The target is Gar1, an H/ACA RNA-protein complex protein from Thermoprotei: MEINNSILLFHTPGTFVEPLGKVLHVSKSGRLIIKAYTKPPPVNTIVFDENLDEIGFVYDVMGPVSSPYISVQVEKSKIKLENLVGRVVFIKLKKFKRRRRTHGR

The starting binder is a 123-residue nanobody: QVQLVESGGGLAQAGGSLRLSCAASGRTEIIAVTAWFRQPPGKEREFVAAGARVKGGTYYADSVKGRFTISRDNAKNTVYLQMNSLKPEDTAVYYCAAMSYVGTLEPSEFAYWGQGTQVTVSS

Co-folded model of the target and the binder:
Amino acid sequence: MEINNSILLFHTPGTFVEPLGKVLHVSKSGRLIIKAYTKPPPVNTIVFDENLDEIGFVYDVMGPVSSPYISVQVEKSKIKLENLVGRVVFIKLKKFKRRRRTHGR
Amino acid sequence: QVQLVESGGGLAQAGGSLRLSCAASGRTEIIAVTAWFRQPPGKEREFVAAGARVKGGTYYADSVKGRFTISRDNAKNTVYLQMNSLKPEDTAVYYCAAMSYVGTLEPSEFAYWGQGTQVTVSS
Repeated sequence: MEINNSILLFHTPGTFVEPLGKVLHVSKSGRLIIKAYTKPPPVNTIVFDENLDEIGFVYDVMGPVSSPYISVQVEKSKIKLENLVGRVVFIKLKKFKRRRRTHGR
Repeated sequence: QVQLVESGGGLAQAGGSLRLSCAASGRTEIIAVTAWFRQPPGKEREFVAAGARVKGGTYYADSVKGRFTISRDNAKNTVYLQMNSLKPEDTAVYYCAAMSYVGTLEPSEFAYWGQGTQVTVSS
């Protein structure tokens, strides 16, 4: 289902997002390494690209509290991972955040 | 902490054009939405245009659609409002505002505000 999201983006709370951080590189294991802009979300938080497509989830949180880094396990991306380097990725606004739970109990 | 400074206001004739700039400094990486609001003389502040950091994330008030265009230069941390086909009704103080998430476009959602720039459109 392809919806024009320009109107919905600002009027549909379920679409509200915040920037997580900028992709610095892709690790040898195929994870995105993110320099976080704010305090990191919990492990398993769902991550979206700039098109608001779900691409994966927060795998690990690393580094000092004042300068945290996040690894993201990619499950699906329409964009080649190397082309995400330098781009910003997103998570749902905290009261609407979704977490990966059904298969990782 | 984010600071916003508007520039580019002034006097224009009806039918003319102006371009406003909103330069951001400080922790600009946390900005998700930048918007323009305006306050006409004796009236409440009203929404003009917004641009989000996601693709297709622009939105315009009906009164400015087709005449105003919001754009962004990420290298300069600057958002522009190109105002064409100006009308006397566009006379107002124009404010740049920013918020750290993509949410509703109500003034109360915006944590950071510029000091404003006057736009005056004469007949």

The site on Gar1 is largely hydrophobic. It includes Ile7, Leu9 and Phe10 in a helix, Val17, Glu18, Pro19 and Phe90 in strands, and Phe16, Tyr37, Glu50, Leu52 and Leu93 in loops. All three nanobody CDR loops reach it. Numbering is sequential along each chain, with no antibody scheme applied. Every structure and binding effect here is computed, not measured. Each mutant is built on the running best, initially the starting nanobody, and compared with it.

## Position 53

Problem: Arg53 in CDR2 lies against target Phe90. What does R53L do?

Solution: Predicted binding is essentially unchanged, and the running best stays. Leucine keeps the Phe90 contact, suggesting that the charge is dispensable. The pose shifts, bringing binder Tyr101 to target Phe16 while binder Val33 and Ala52 leave target Phe10.

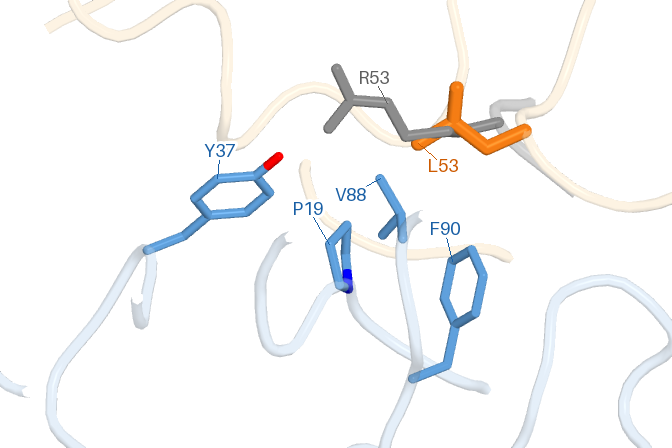
R53L near Pro19, Tyr37, Val88 and Phe90, with the old side chain gray, the new one orange and target residues blue. Dashes in these pictures mark polar contacts in a single prediction; only those that persist from model to model count as bonds in the text.

## Positions 27 and 57

Problem: Arg27 in CDR1 hydrogen-bonds to the backbone of target Tyr37, and Gly57 in CDR2 grazes target Leu9 and Phe10. How does R27K + G57R fare?

Solution: It scores far below the running best, with no reliable binding pose. Lysine may not reproduce the hydrogen bond, or a long, charged arginine may fit poorly beside the hydrophobic helix. The two effects cannot be separated.

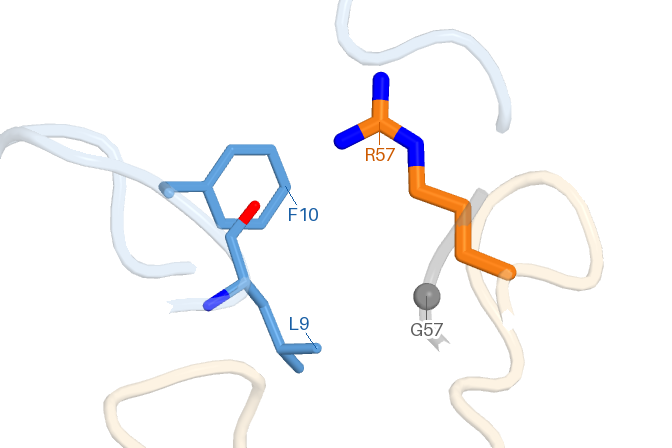
G57R beside target Leu9 and Phe10.

## Positions 29 and 101

Problem: Glu29 in CDR1 rests on target Tyr37, while Tyr101 in CDR3 meets target Glu18 and Leu93. What follows from E29L + Y101S?

Solution: Predicted binding is greatly reduced, and the complex cannot be modelled with confidence. Serine probably cannot cover the surface that the tyrosine ring did, although replacing the glutamate may also contribute.

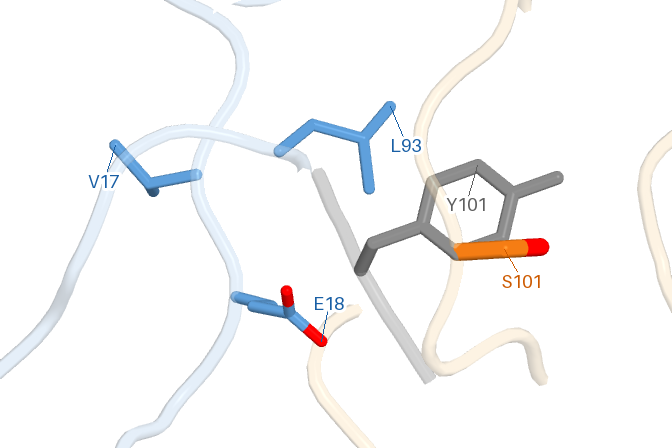
Y101S laid onto the earlier pose, near target Val17, Glu18 and Leu93.

## Position 103

Problem: Gly103 in CDR3 only brushes target Phe10 and Phe16. What is the effect of G103Y?

Solution: The change is expected to hurt badly, and no dependable pose emerges. An aromatic ring might seem a natural partner for two phenylalanines, but there may be no room for it. The loop may also need a backbone shape that glycine adopts more easily.

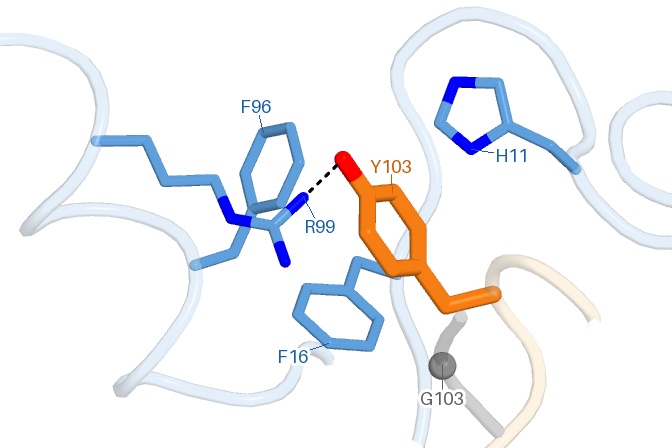
G103Y near target His11, Phe16, Phe96 and Arg99.

## Position 54

Problem: Val54 in CDR2 sits among target Leu9, Leu52 and Phe90. How does V54H compare?

Solution: This mutant scores far below the running best and has no convincing placement on Gar1. Valine's neighbours form a nonpolar patch, where a larger, polar imidazole would probably struggle to fit and to satisfy its hydrogen bonds.

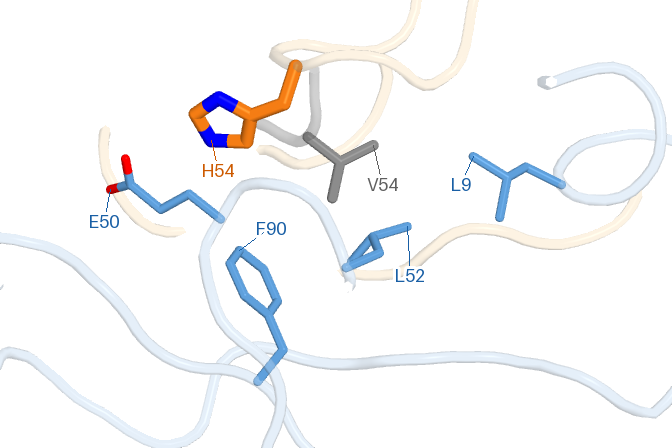
V54H among target Leu9, Glu50, Leu52 and Phe90.

## Position 102

Problem: Val102 in CDR3 contacts target Leu9, Phe10 and Val17, and its backbone hydrogen-bonds to that of Val17. What happens with V102Q?

Solution: It is expected to reduce affinity sharply, and the pose becomes uncertain. Glutamine brings a longer, polar side chain into hydrophobic surroundings. It also lacks valine's preference for an extended backbone, which may support the pairing with the target strand.

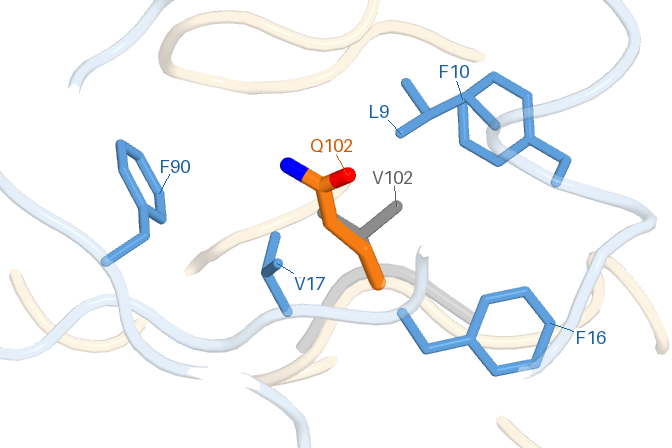
V102Q laid onto the earlier pose, near target Leu9, Phe10, Phe16, Val17 and Phe90.

## Position 59

Problem: Tyr59 in CDR2 lies along target Ile7, Phe10 and His11. Where does Y59W leave the design?

Solution: Predicted binding is reduced. Tryptophan keeps Phe10 and reaches target Asn4, but loses Ile7 and His11. The pose shifts, and although binder Tyr101 gains target Phe16, binder Val33 and Ala52 come off Phe10. The larger ring seems to disturb the fit around the helix.

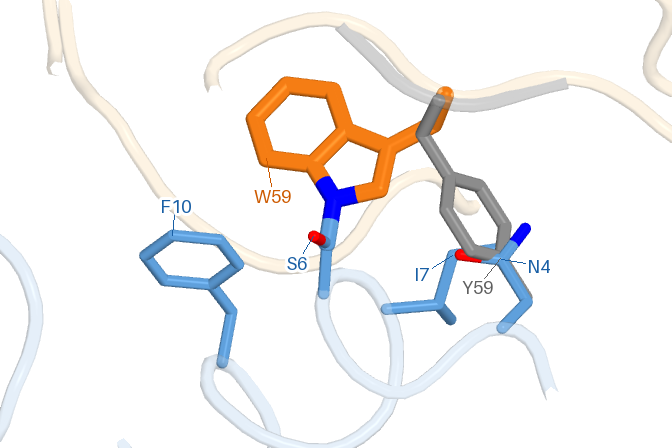
Y59W with the old binder laid onto the new pose, near target Asn4, Ser6, Ile7 and Phe10.

## Positions 53 and 56

Problem: In CDR2, Arg53 contacts target Phe90 and Gly56 lightly touches target Ser6. What does R53I + G56H do?

Solution: The pair is expected to enhance affinity and becomes the running best. Ile53 keeps Phe90, while His56 has no consistent partner. In a shifted pose, binder Tyr101 gains target Phe16, Tyr59 loses target His11, and Val102 loses target Leu9. Isoleucine may suit the aromatic surface, or histidine may reshape the loop. Since leucine at 53 was neutral, hydrophobicity alone is an unlikely explanation, and neither change can take sole credit.

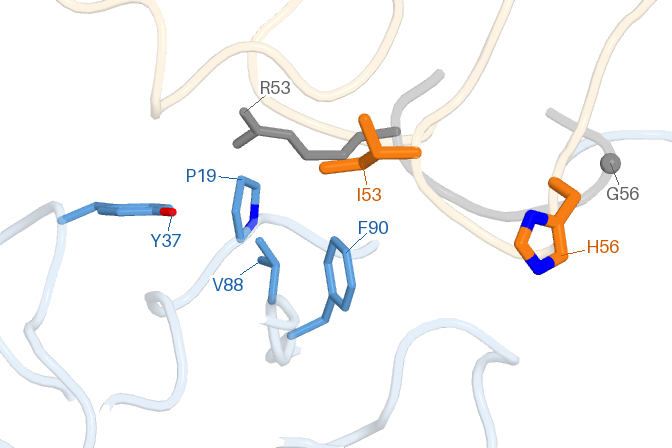
R53I + G56H, with target Pro19, Tyr37, Val88 and Phe90.

## Positions 33 and 59

Problem: Val33 in CDR1 now just grazes target Phe10, and Tyr59 rests against it. How does V33A + Y59N fare?

Solution: It scores below the running best. Ala33 makes no lasting contact, and Asn59 only skims target Asn5, Ser6 and Leu9. The pose moves, and binder Leu105 also loses Phe10. Uncovering that ring is the likely cost, though how it divides between the changes is unknown.

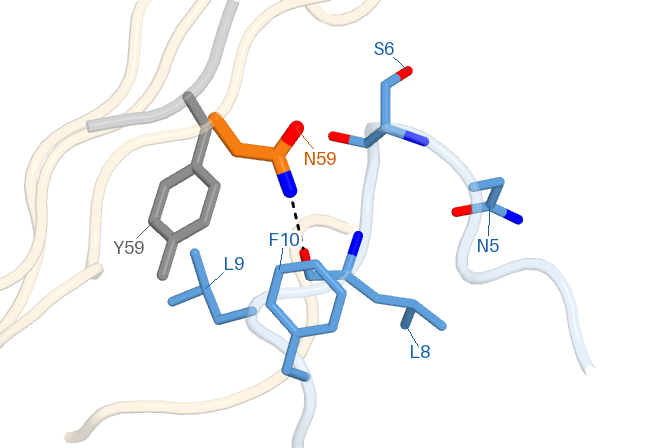
Y59N near target Asn5, Ser6, Leu8, Leu9 and Phe10.

## Position 102 again

Problem: Val102 touches target Phe10 and Val17 and still pairs with the Val17 backbone. What is the effect of V102F?

Solution: Predicted binding is greatly reduced, with no trustworthy pose. Phenylalanine is hydrophobic, yet it fares as poorly as glutamine. Both are longer than valine and lack its branching next to the backbone, so size and shape probably matter here.

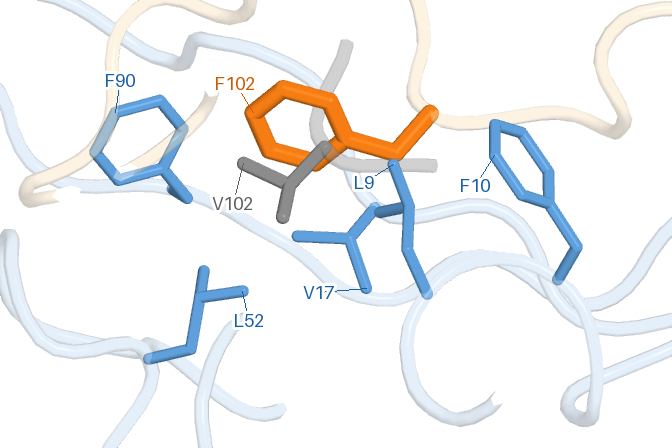
V102F among target Leu9, Phe10, Val17, Leu52 and Phe90.

## Positions 27 and 30

Problem: In CDR1, Arg27 hydrogen-bonds to the target Tyr37 backbone, and Ile30 brushes target Pro19 and Thr38. What follows from R27I + I30Q?

Solution: Together they are expected to hurt. Ile27 has no steady hold on the target, while Gln30 takes over the bond to the Tyr37 backbone and leans on Thr38. The replacement bond apparently does not make up for what arginine, isoleucine or both provided.

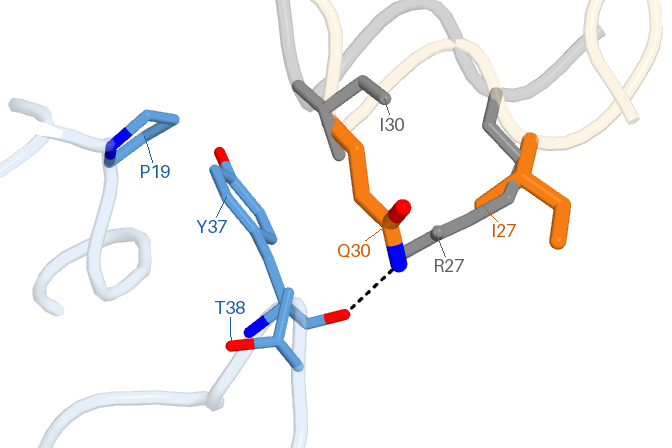
R27I + I30Q near target Pro19, Tyr37 and Thr38.

## Position 104

Problem: Thr104 in CDR3 lies against target Phe16. How does T104P compare?

Solution: Predicted binding is improved, and the change joins the running best. Proline keeps Phe16 and adds target Phe96. Elsewhere, binder Val54 regains target Leu9 and Tyr59 regains target Ile7 and His11, while Tyr101 leaves Phe16. Proline rings often stack well against aromatic ones, and this one may also stiffen CDR3 in a useful shape.

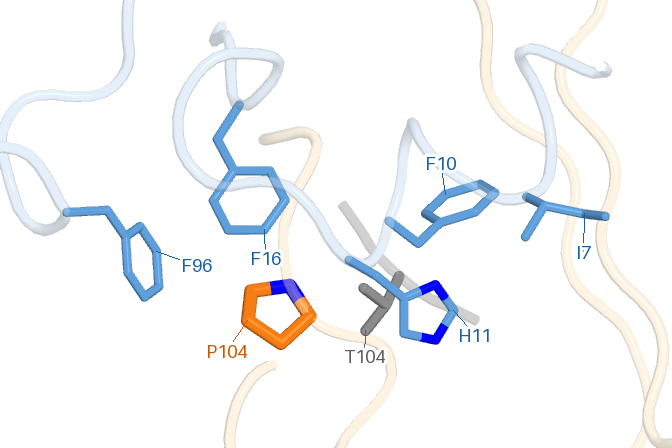
T104P near target Ile7, Phe10, His11, Phe16 and Phe96.

## Position 99

Problem: Met99 in CDR3 has no regular contact with Gar1. What does M99K do?

Solution: It scores above the running best and is carried forward. Lys99 has no regular target contact either. Binder Tyr101 loses its hydrogen bond and packing with target Lys95, and Val102 loses target Phe10. The contacts do not explain the gain, which may arise indirectly through loop shape or charge.

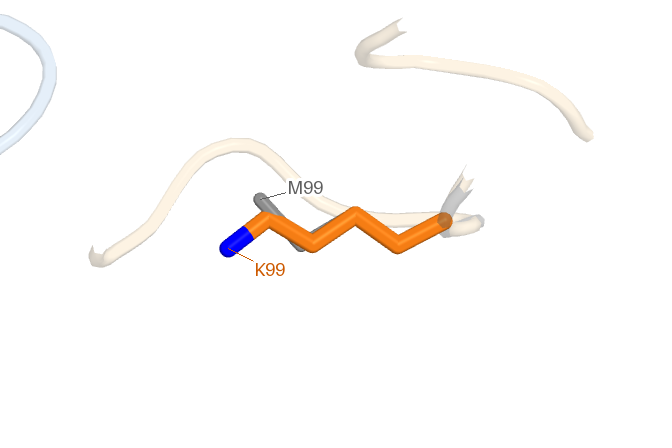
M99K, with no target residue close enough to be drawn.

## Positions 32 and 50

Problem: Ala32 in CDR1 sits against target Pro19, and binder Ala50 just reaches target Phe10. What happens with A32M + A50L?

Solution: The mutant is expected to reduce affinity substantially. Met32 spreads over target Pro19, Val88 and Phe90, and Leu50 presses on Phe10. Further contacts appear, including a hydrogen bond from the binder His56 backbone to target Ser6. However, Arg27 loses its bond to target Tyr37, Val33 leaves Phe10, and Val54 leaves target Leu9. Added bulk at either position may displace interactions worth more than the new ones.

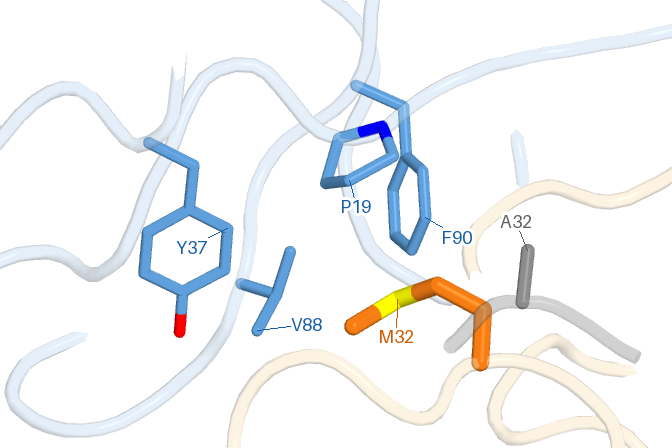
A32M near target Pro19, Tyr37, Val88 and Phe90.

## Position 52

Problem: Ala52 in CDR2 touches target Phe10. How does A52T fare?

Solution: Predicted binding is about the same, so the running best keeps alanine. Threonine holds the Phe10 contact. Binder Ile53 gains target Val88 and Val102 regains Phe10, while Ala32 loses target Pro19. A modestly larger side chain appears to fit, with no net benefit.

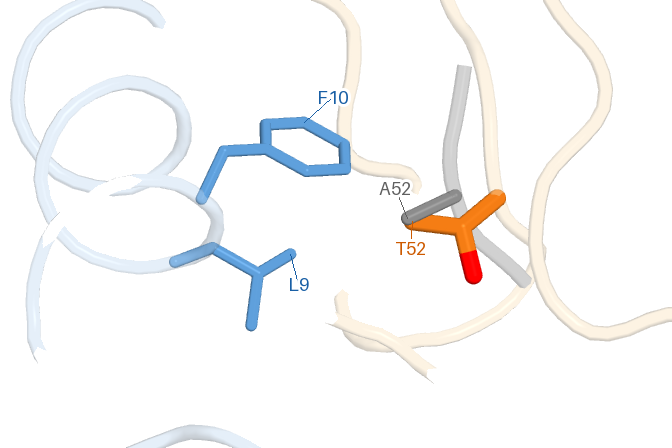
A52T beside target Leu9 and Phe10.

## Position 32

Problem: Ala32 faces target Pro19 at close range. What is the effect of A32W?

Solution: It scores far below the running best, and no credible pose is found. The indole probably cannot fit where a methyl group did. This supports crowding at 32 as an explanation for the methionine mutant, without clearing A50L.

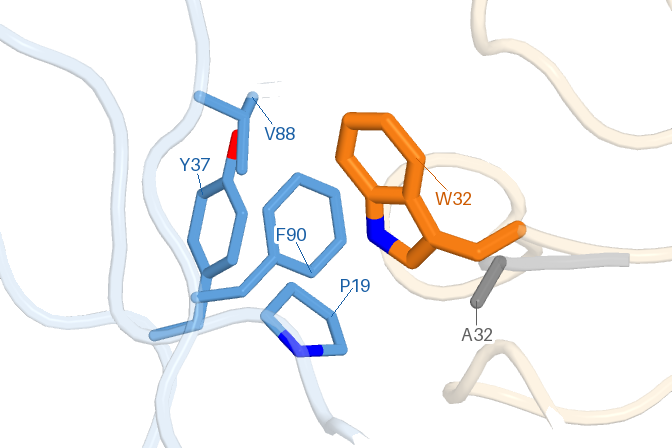
A32W near target Pro19, Tyr37, Val88 and Phe90.

## Position 53 again

Problem: Ile53 rests on target Phe90. What follows from I53V?

Solution: The change is expected to hurt and is not kept. Valine still touches Phe90 and binder Val102 regains target Phe10, but Lys55 loses target Leu52. Isoleucine's extra carbon probably fills the space better and helps seat CDR2. Because leucine was neutral against arginine in the starting design, the preference may involve shape as well as size.

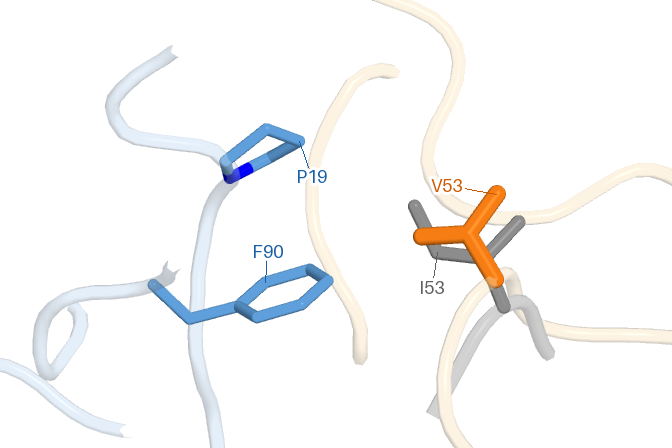
I53V beside target Pro19 and Phe90.

## The resulting design

The overall best carries R53I + G56H + M99K + T104P. It scores far above the starting nanobody, and its interface is predicted with confidence.

Its sequence is: QVQLVESGGGLAQAGGSLRLSCAASGRTEIIAVTAWFRQPPGKEREFVAAGAIVKHGTYYADSVKGRFTISRDNAKNTVYLQMNSLKPEDTAVYYCAAKSYVGPLEPSEFAYWGQGTQVTVSS

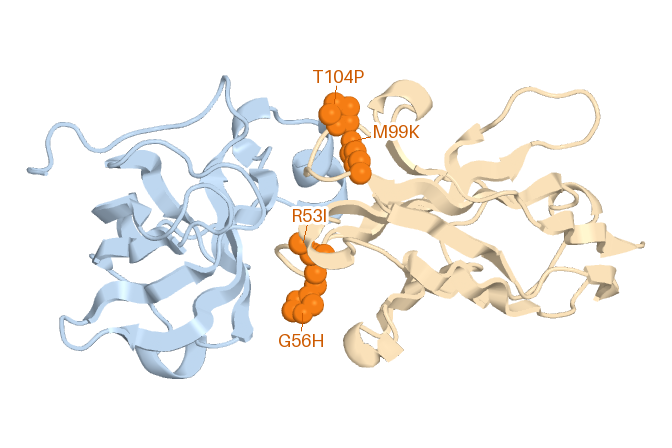
The whole final complex, with Gar1 pale blue, the nanobody pale orange and the side chains that differ from the start as orange spheres.

## What Gar1 asks of a binder

The predictions favor closely fitted hydrophobic contacts. Target Phe10 is surrounded by binder Val33, Ala52, Tyr59 and Leu105, with tyrosine preferred at 59 and threonine tolerated at 52. Compact valines suit binder positions 54, against target Leu9, Leu52 and Phe90, and 102, against target Leu9 and Val17. Isoleucine at 53 is preferred to valine on target Phe90, and proline at 104 to threonine on target Phe16.

Backbone hydrogen bonds frame this core: binder Val102 pairs with target Val17, Lys55 pairs with target Glu50, and the Thr58 backbone bonds to target Ser6. At the edges, the predictions favor keeping binder Arg27 and Glu29 at target Tyr37 and Tyr101 on target Leu93, though these were changed only in pairs. Lys99 is favored without a direct contact, and the separate value of His56 is unknown.

The predictions argue against bulk at binder Ala32 and Gly103, histidine at 54, and longer side chains at 102, whether polar or aromatic. On this surface, preserving the existing fit appears to matter more than adding contacts.